A tyrosine near the C-terminus of the target, an ArsR family DNA-binding transcriptional regulator from the Terrabacteria group, offers a binder both a ring to lean on and a hydroxyl for hydrogen bonding. Beside it stretches a largely hydrophobic, helical surface, where our 81-residue minibinder is modelled. The structures and the changes in binding all come from prediction, and nothing here has been measured at the bench.

The target sequence is: MSDDPLAGPVAATLGQLNPRRFEILLACIRLGGEFTTKDLREALPGSEPSLPRDLNALEDGGLLRADPPRAIARQGRPVTYTVAPQTRTVFVQIAQLVEDAYATPPGLSGI

The starting binder is: SKKKKKYDDDDEDWWLEELEEPELDRIYNLAFLIPGLPDELFLEYARLTGSPGAAARRRFRRRVAKYIFYKTKRLVAKRLQ

Modelled complex:
Amino acid sequence: MSDDPLAGPVAATLGQLNPRRFEILLACIRLGGEFTTKDLREALPGSEPSLPRDLNALEDGGLLRADPPRAIARQGRPVTYTVAPQTRTVFVQIAQLVEDAYATPPGLSGI
Amino acid sequence: SKKKKKYDDDDEDWWLEELEEPELDRIYNLAFLIPGLPDELFLEYARLTGSPGAAARRRFRRRVAKYIFYKTKRLVAKRLQ
């Protein structure tokens, strides 16, 4: 339990999210590789009006990387995003913890 | 195969209240496995309630995301304690 080296990172990641940003980040993870705001709007039909602000928050929190970074004024150039590698590792663990909560205990209820 | 959908925006909330816990758990599991989460949930919602429009779909997706996010936090916190 307290041996899990990802427990702190998992808690910190979920603590900086809200339902909207959680959904957006899952879509980013599913897209994989590099993606743009257009790719996200296609992946999340009925697009979020707040998507640019949410992407900025996810970048500021270190969950996404942007090229060019937000700190650089880049008028007119397209921005591409990637999921930060440590974010993927944390979300694999989150998914594992959730799947474990739904898994049948060994030898008990799958009869 | 051409479908013209009409909907009442005020009808969207009733079916979420009708969902039984196993159905909510099924939606929850879909959130982690689905590249098309909003579409699949929307199609199921549309089947249950008729022809919801874009605003109703957005409200539905927000409710599902809220449920899934807070359930995830609860499950993770329990497993980490």

That tyrosine is Y102. The binder's first helix meets it with D25, Y28 and N29, and sets F32 against target F22, I94 and A95. From the third helix, binder F69 covers target L17, N18, P19 and F22, while binder R61 forms a salt bridge with target E23. Each trial mutates the parent sequence, meaning the best design so far, and is compared with it.

In trial 1, R58H with L80M is strongly disfavored by the calculation. Both lie in the third helix, where R58 grazes target G46 and L80 rests against target A7, V10 and L97. The variant cannot be placed reliably, so there are no new contacts to read, and neither mutation can be singled out.

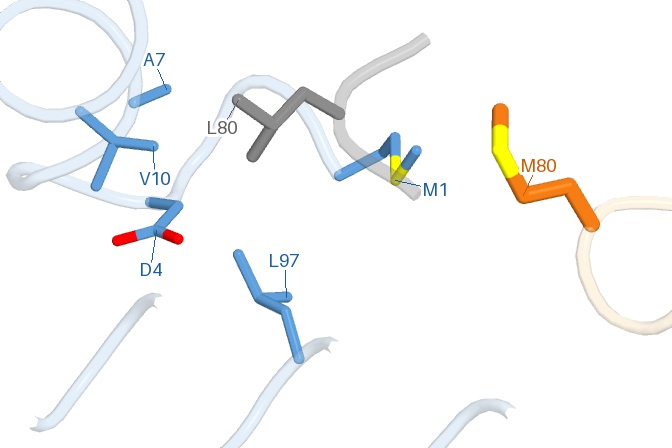
L80M is shown near target A7, V10 and L97, with the old side chain gray, the new one orange and target residues blue. Here and below, any dashes link polar atoms that lie close in one sampled model; the text goes by what most predictions agree on, which may be fewer bonds.

Trial 2, L33M, leaves the prediction essentially unchanged. Leucine and methionine alike only brush target E99 from the first helix. Binder D25 loses its hydrogen bond and packing with target Y102, which suggests that this interaction is dispensable. The parent sequence stays as it is.

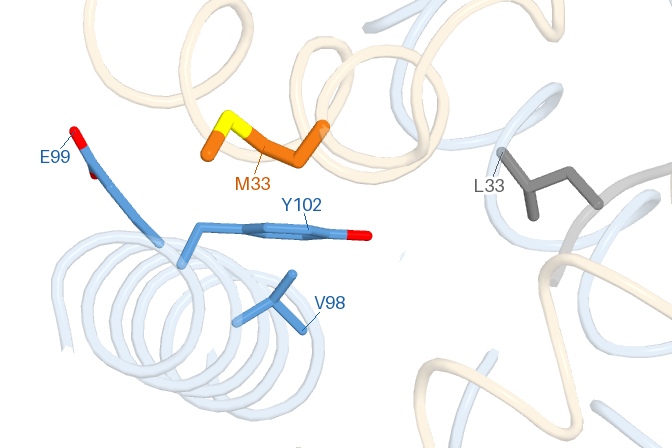
L33M is shown beside target V98, E99 and Y102.

Trial 3 combines N29S and Y70Q and comes out behind in the prediction. In the parent sequence, N29 lies against target Y102, and Y70, in the third helix, against target P19. Aromatic rings pack well on proline, and both replacements are smaller, so lost surface is a plausible cause, though there is no trustworthy pose to confirm it.

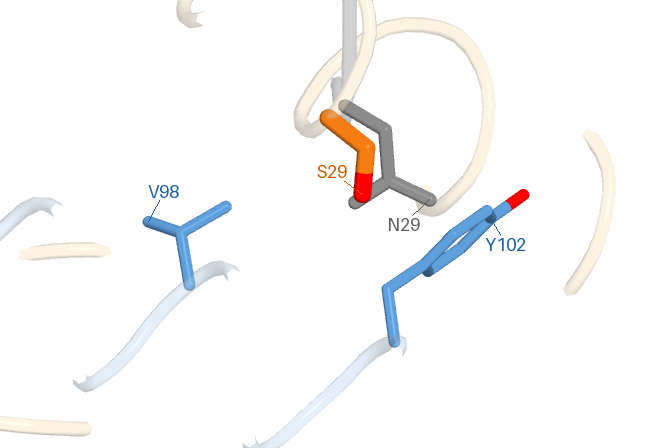
N29S is shown with target V98 and Y102.

With Y28F and A31D, trial 4 underperforms badly in silico. On the first helix, Y28 originally contacts target V98 and Y102, and A31 just reaches target L26 and R30. The variant has no dependable placement. Crowding a carboxylate against a leucine could be costly, but so could removing the tyrosine hydroxyl.

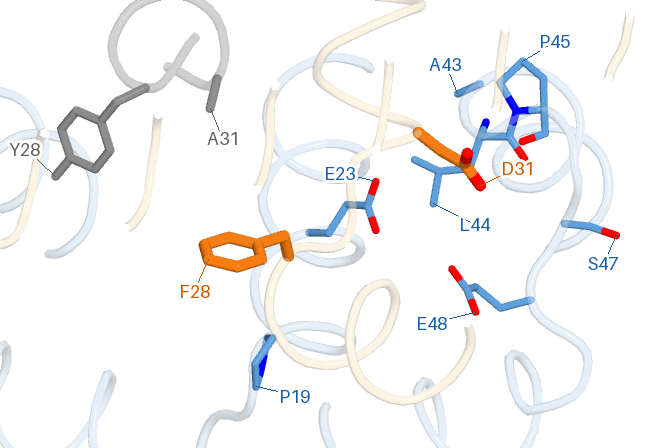
Y28F and A31D are drawn with target residues including P19, E23, L44 and P45.

Trial 5 introduces D9E and L19E, a pair expected to enhance affinity greatly. Neither loop position holds a steady target contact, before or after, yet the binder shifts. Its R26 now meets target Y102, its L33 reaches target A95, and the backbone of its F32 hydrogen-bonds to target R30. Meanwhile binder D25 leaves target Y102, and binder Y28 leaves target V98. The effect is presumably indirect, perhaps through the conformation of the acidic loop. Both mutations enter the parent sequence.

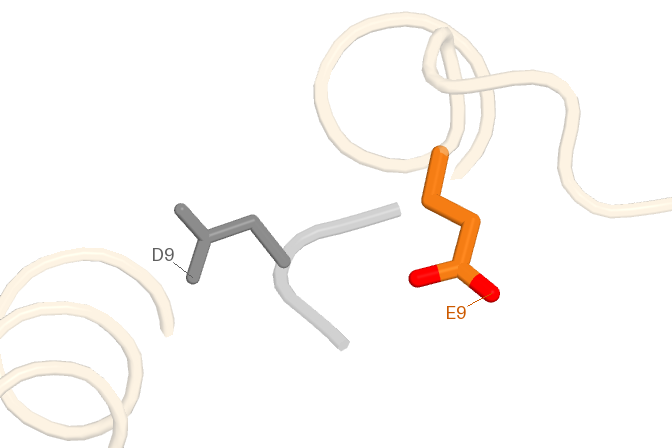
D9E is shown with no target residue close enough to draw.

Trial 6, F32Y with R58F, is far inferior by the score. Binder F32 sits among target L26, I94, A95 and V98. In a shifted pose, tyrosine keeps most of these neighbors but trades target V98 for F22 and loses the backbone hydrogen bond to target R30. Binder F58 settles on target G46, which the arginine only skims. A hydroxyl may be unwelcome in so nonpolar a pocket, although the two mutations are not separated here.

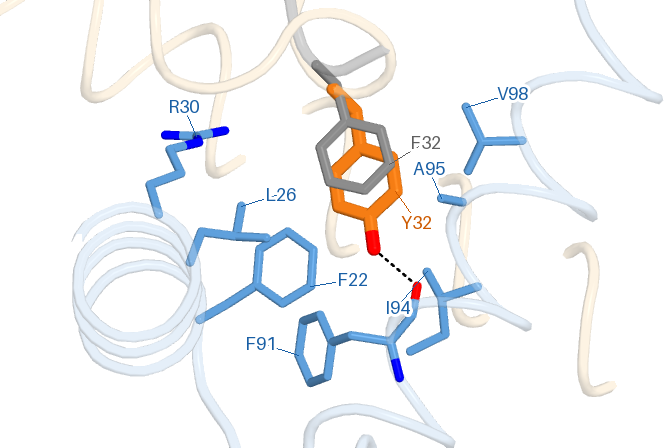
F32Y is shown among target F22, L26, R30, I94, A95 and V98.

R26H, in trial 7, falls far behind in the prediction. The first-helix arginine lies against target Y102, whereas the histidine ends up on target L44 as the binder moves. Binder F32 also loses target V98 and its hydrogen bond to target R30. Arginine's long chain and flat cationic tip suit an aromatic ring, and the shorter, mostly neutral histidine probably cannot hold the same arrangement.

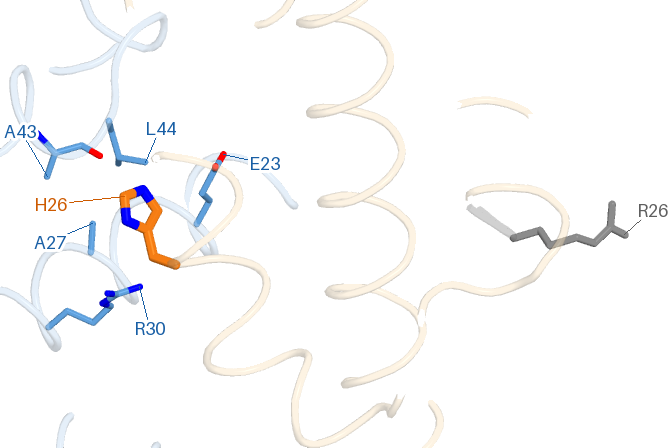
R26H is shown with target E23, A27, R30, A43 and L44.

Trial 8 makes F32M and L75M, and the calculation heavily disfavors them. The parent sequence has F32 in its hydrophobic pocket and L75, in the third helix, against target L97 and A101. No reliable pose emerges for the variant. Methionine keeps both positions nonpolar, so shape or rigidity seems to matter for at least one.

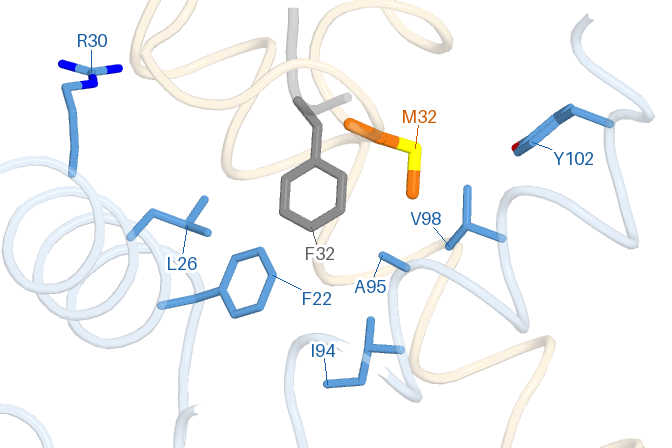
F32M is drawn with target residues including L26, I94, A95 and V98.

In trial 9, L33H and R79G are expected to reduce affinity sharply. Binder L33 by now contacts target A95, V98 and E99, while histidine finds no lasting partner. In the third helix, R79 leans on target L97, which glycine hardly reaches. The pose moves, separating binder R26 from target Y102. Lost nonpolar packing and a helix loosened by glycine could both contribute.

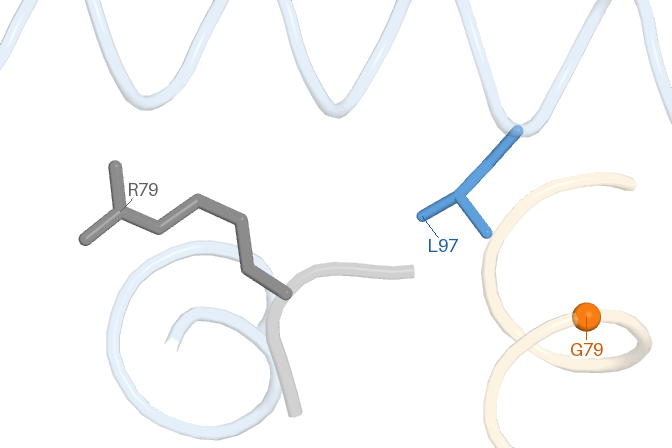
R79G is shown next to target L97.

Trial 10, I34N, outperforms the parent sequence in silico and is carried forward. Neither residue, in the loop just after the first helix, engages the target steadily, and the only contact change is that binder L33 lets go of target A95. Asparagine may suit the turn better, but the contacts do not explain the gain.

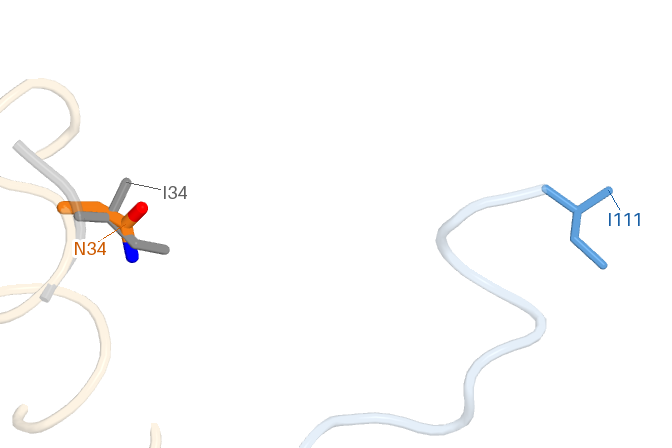
I34N is shown with target I111.

K5S, in trial 11, is about level by the score and is not kept. Lysine and serine both lack a stable target contact in the binder's N-terminal loop, so this charge appears to matter little.

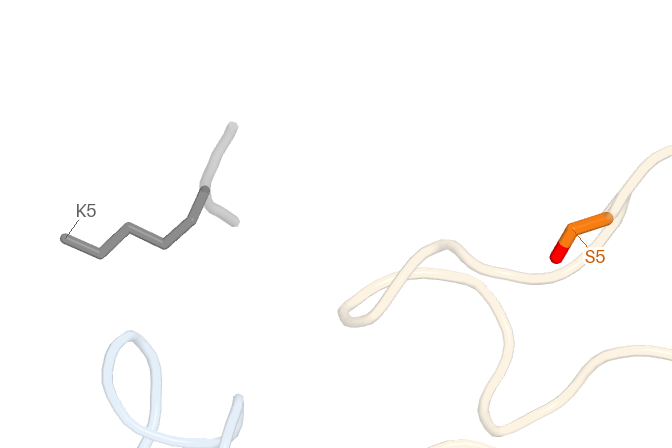
K5S is shown without any target residue in drawing range.

Trial 12 makes S51A, to which the calculation is indifferent. This loop position stays off the interface with or without its hydroxyl. Binder V76 loses touch with target A7 at no evident cost, and the parent sequence retains serine.

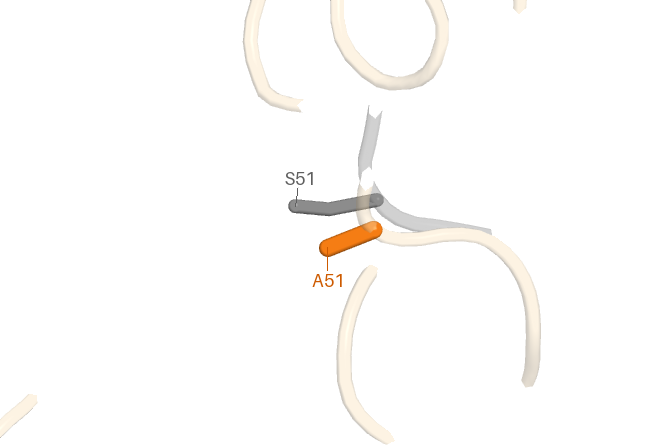
S51A is shown with no target residue nearby.

For V64T, in trial 13, the predicted affinity hardly moves. Threonine resembles valine in shape, and neither makes a persistent target contact from this spot on the third helix, which may be why the added polarity is tolerated. Valine stays.

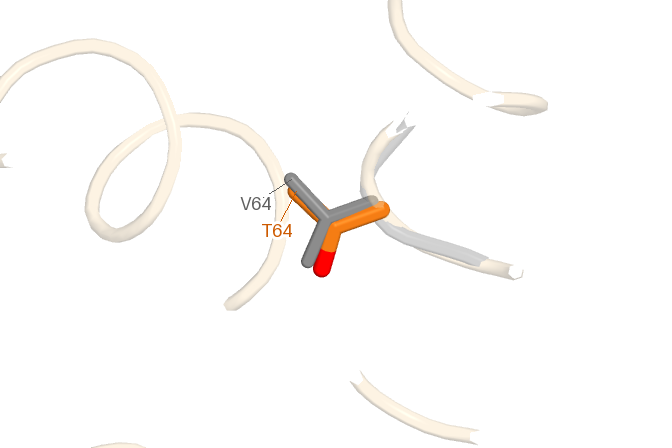
V64T is shown, with the target too distant to be drawn.

Trial 14, F32L alone, is markedly inferior by the score. Where phenylalanine spans target L26, I94, A95 and V98, leucine holds no consistent contact. The binder shifts, its L30 leaving target Y102, its P35 leaving target R30, and its R61 losing a hydrogen bond to the backbone of target P45. The pocket seems to need a broad, wholly nonpolar ring, a reading that also fits the tyrosine and methionine variants.

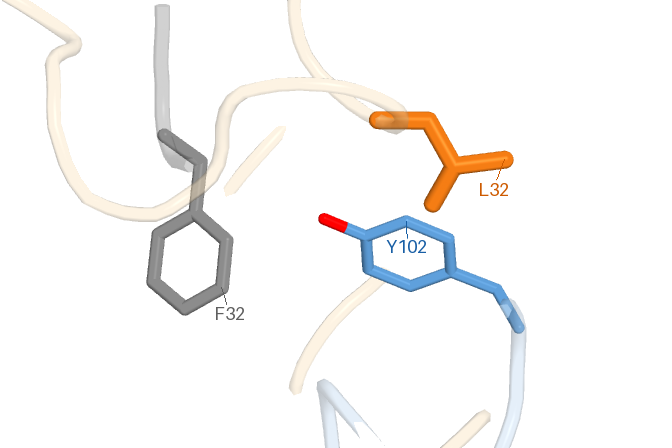
F32L is shown with target Y102.

Trial 15 pairs A31D with R58G and underperforms by a wide margin in silico. The light contacts of A31 with target R30, and of R58 with target P45 and G46, disappear. In the altered pose binder Y28 returns to target V98 and Y102, while binder L33 comes off target V98 and E99. Aspartate and glycine are both poor helix formers, which may matter, but neither position has been mutated alone.

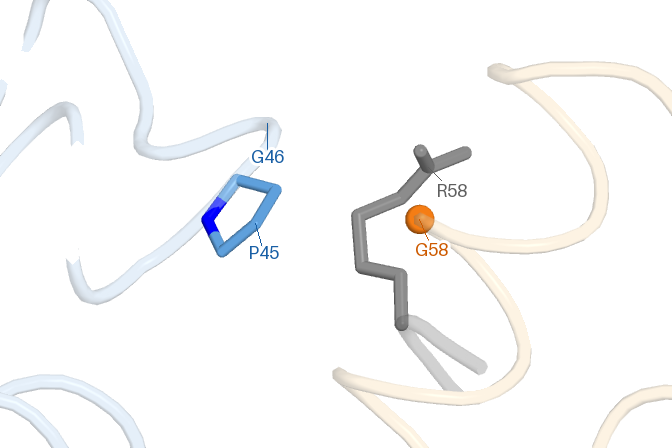
R58G is shown beside target P45 and G46.

In trial 16, L33I comes out roughly even in the prediction and is not adopted. Isoleucine preserves leucine's contacts with target V98 and E99 and adds target Y102. Taken with the methionine and histidine variants, this suggests that nonpolar bulk counts for more here than exact shape.

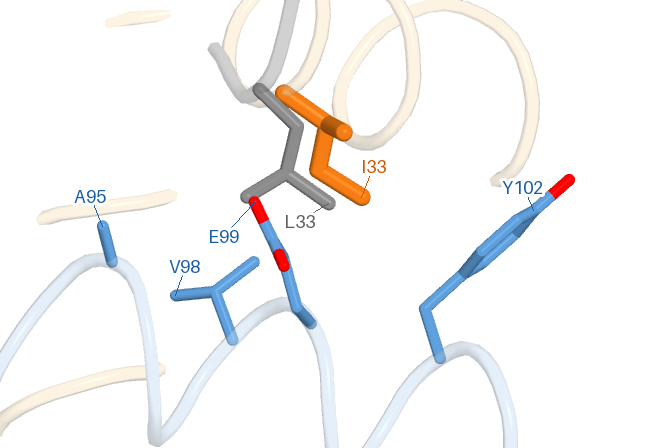
L33I is shown with target A95, V98, E99 and Y102.

Trial 17, P38E with P52Y, is favored by the calculation, and both mutations are kept. Position 38 is in the second helix and position 52 in a loop, and neither has a steady target partner before or after. Binder R79 stops packing against target L97, which does not account for the gain. Replacing a proline may let the backbone settle differently.

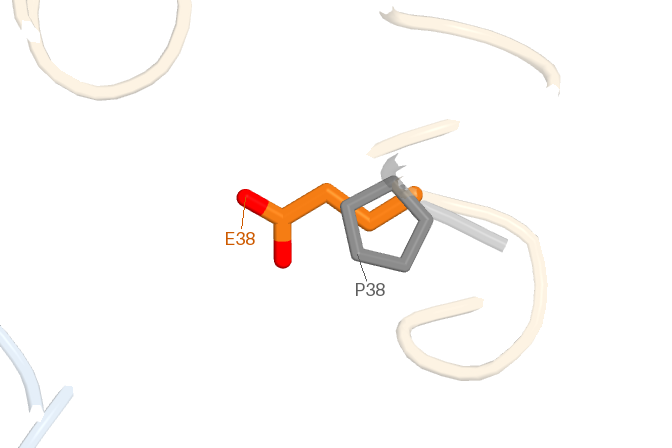
P38E is shown with no target residue near enough to appear.

The best design carries D9E, L19E, I34N, P38E and P52Y, and comes out far ahead of the start in the prediction, with a confidently modelled interface. Its sequence is: SKKKKKYDEDDEDWWLEEEEEPELDRIYNLAFLNPGLEDELFLEYARLTGSYGAAARRRFRRRVAKYIFYKTKRLVAKRLQ

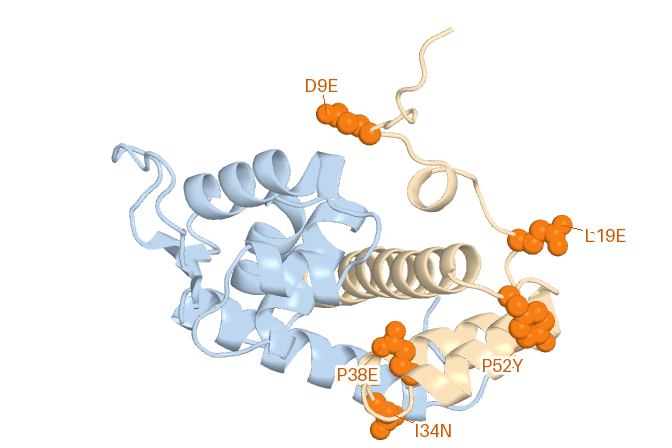
The whole final complex is shown with the target pale blue, the binder pale orange and side chains that differ from the start as orange spheres.

Against this target, the predictions favor a phenylalanine at binder position 32, lodged among target L26, I94, A95 and V98, with its backbone hydrogen-bonded to target R30. They also favor a sizeable nonpolar residue at binder position 33 and arginine at 26, which joins binder N29 and L30 around target Y102.

The third helix supplies most of the remaining modelled interface, though these positions are not tested singly. Binder I68, F69, T72, L75 and V76 cover the nonpolar surface that includes target V10, L14, F22 and L97, flanked by salt bridges from binder R61 to target E23 and from binder R79 to target D4. The binder's aromatic W14, W15 and Y70 gather on target P19.

The calculation argues against leucine at binder position 32 and histidine at 26. From paired mutations, and so less certainly, it also disfavors tyrosine or methionine at 32, aspartate at 31, histidine at 33, and replacing binder R58 or R79. Every retained mutation lies at a position without steady target contact, so the predictions favor preserving the contact residues while varying the loops and scaffold around them.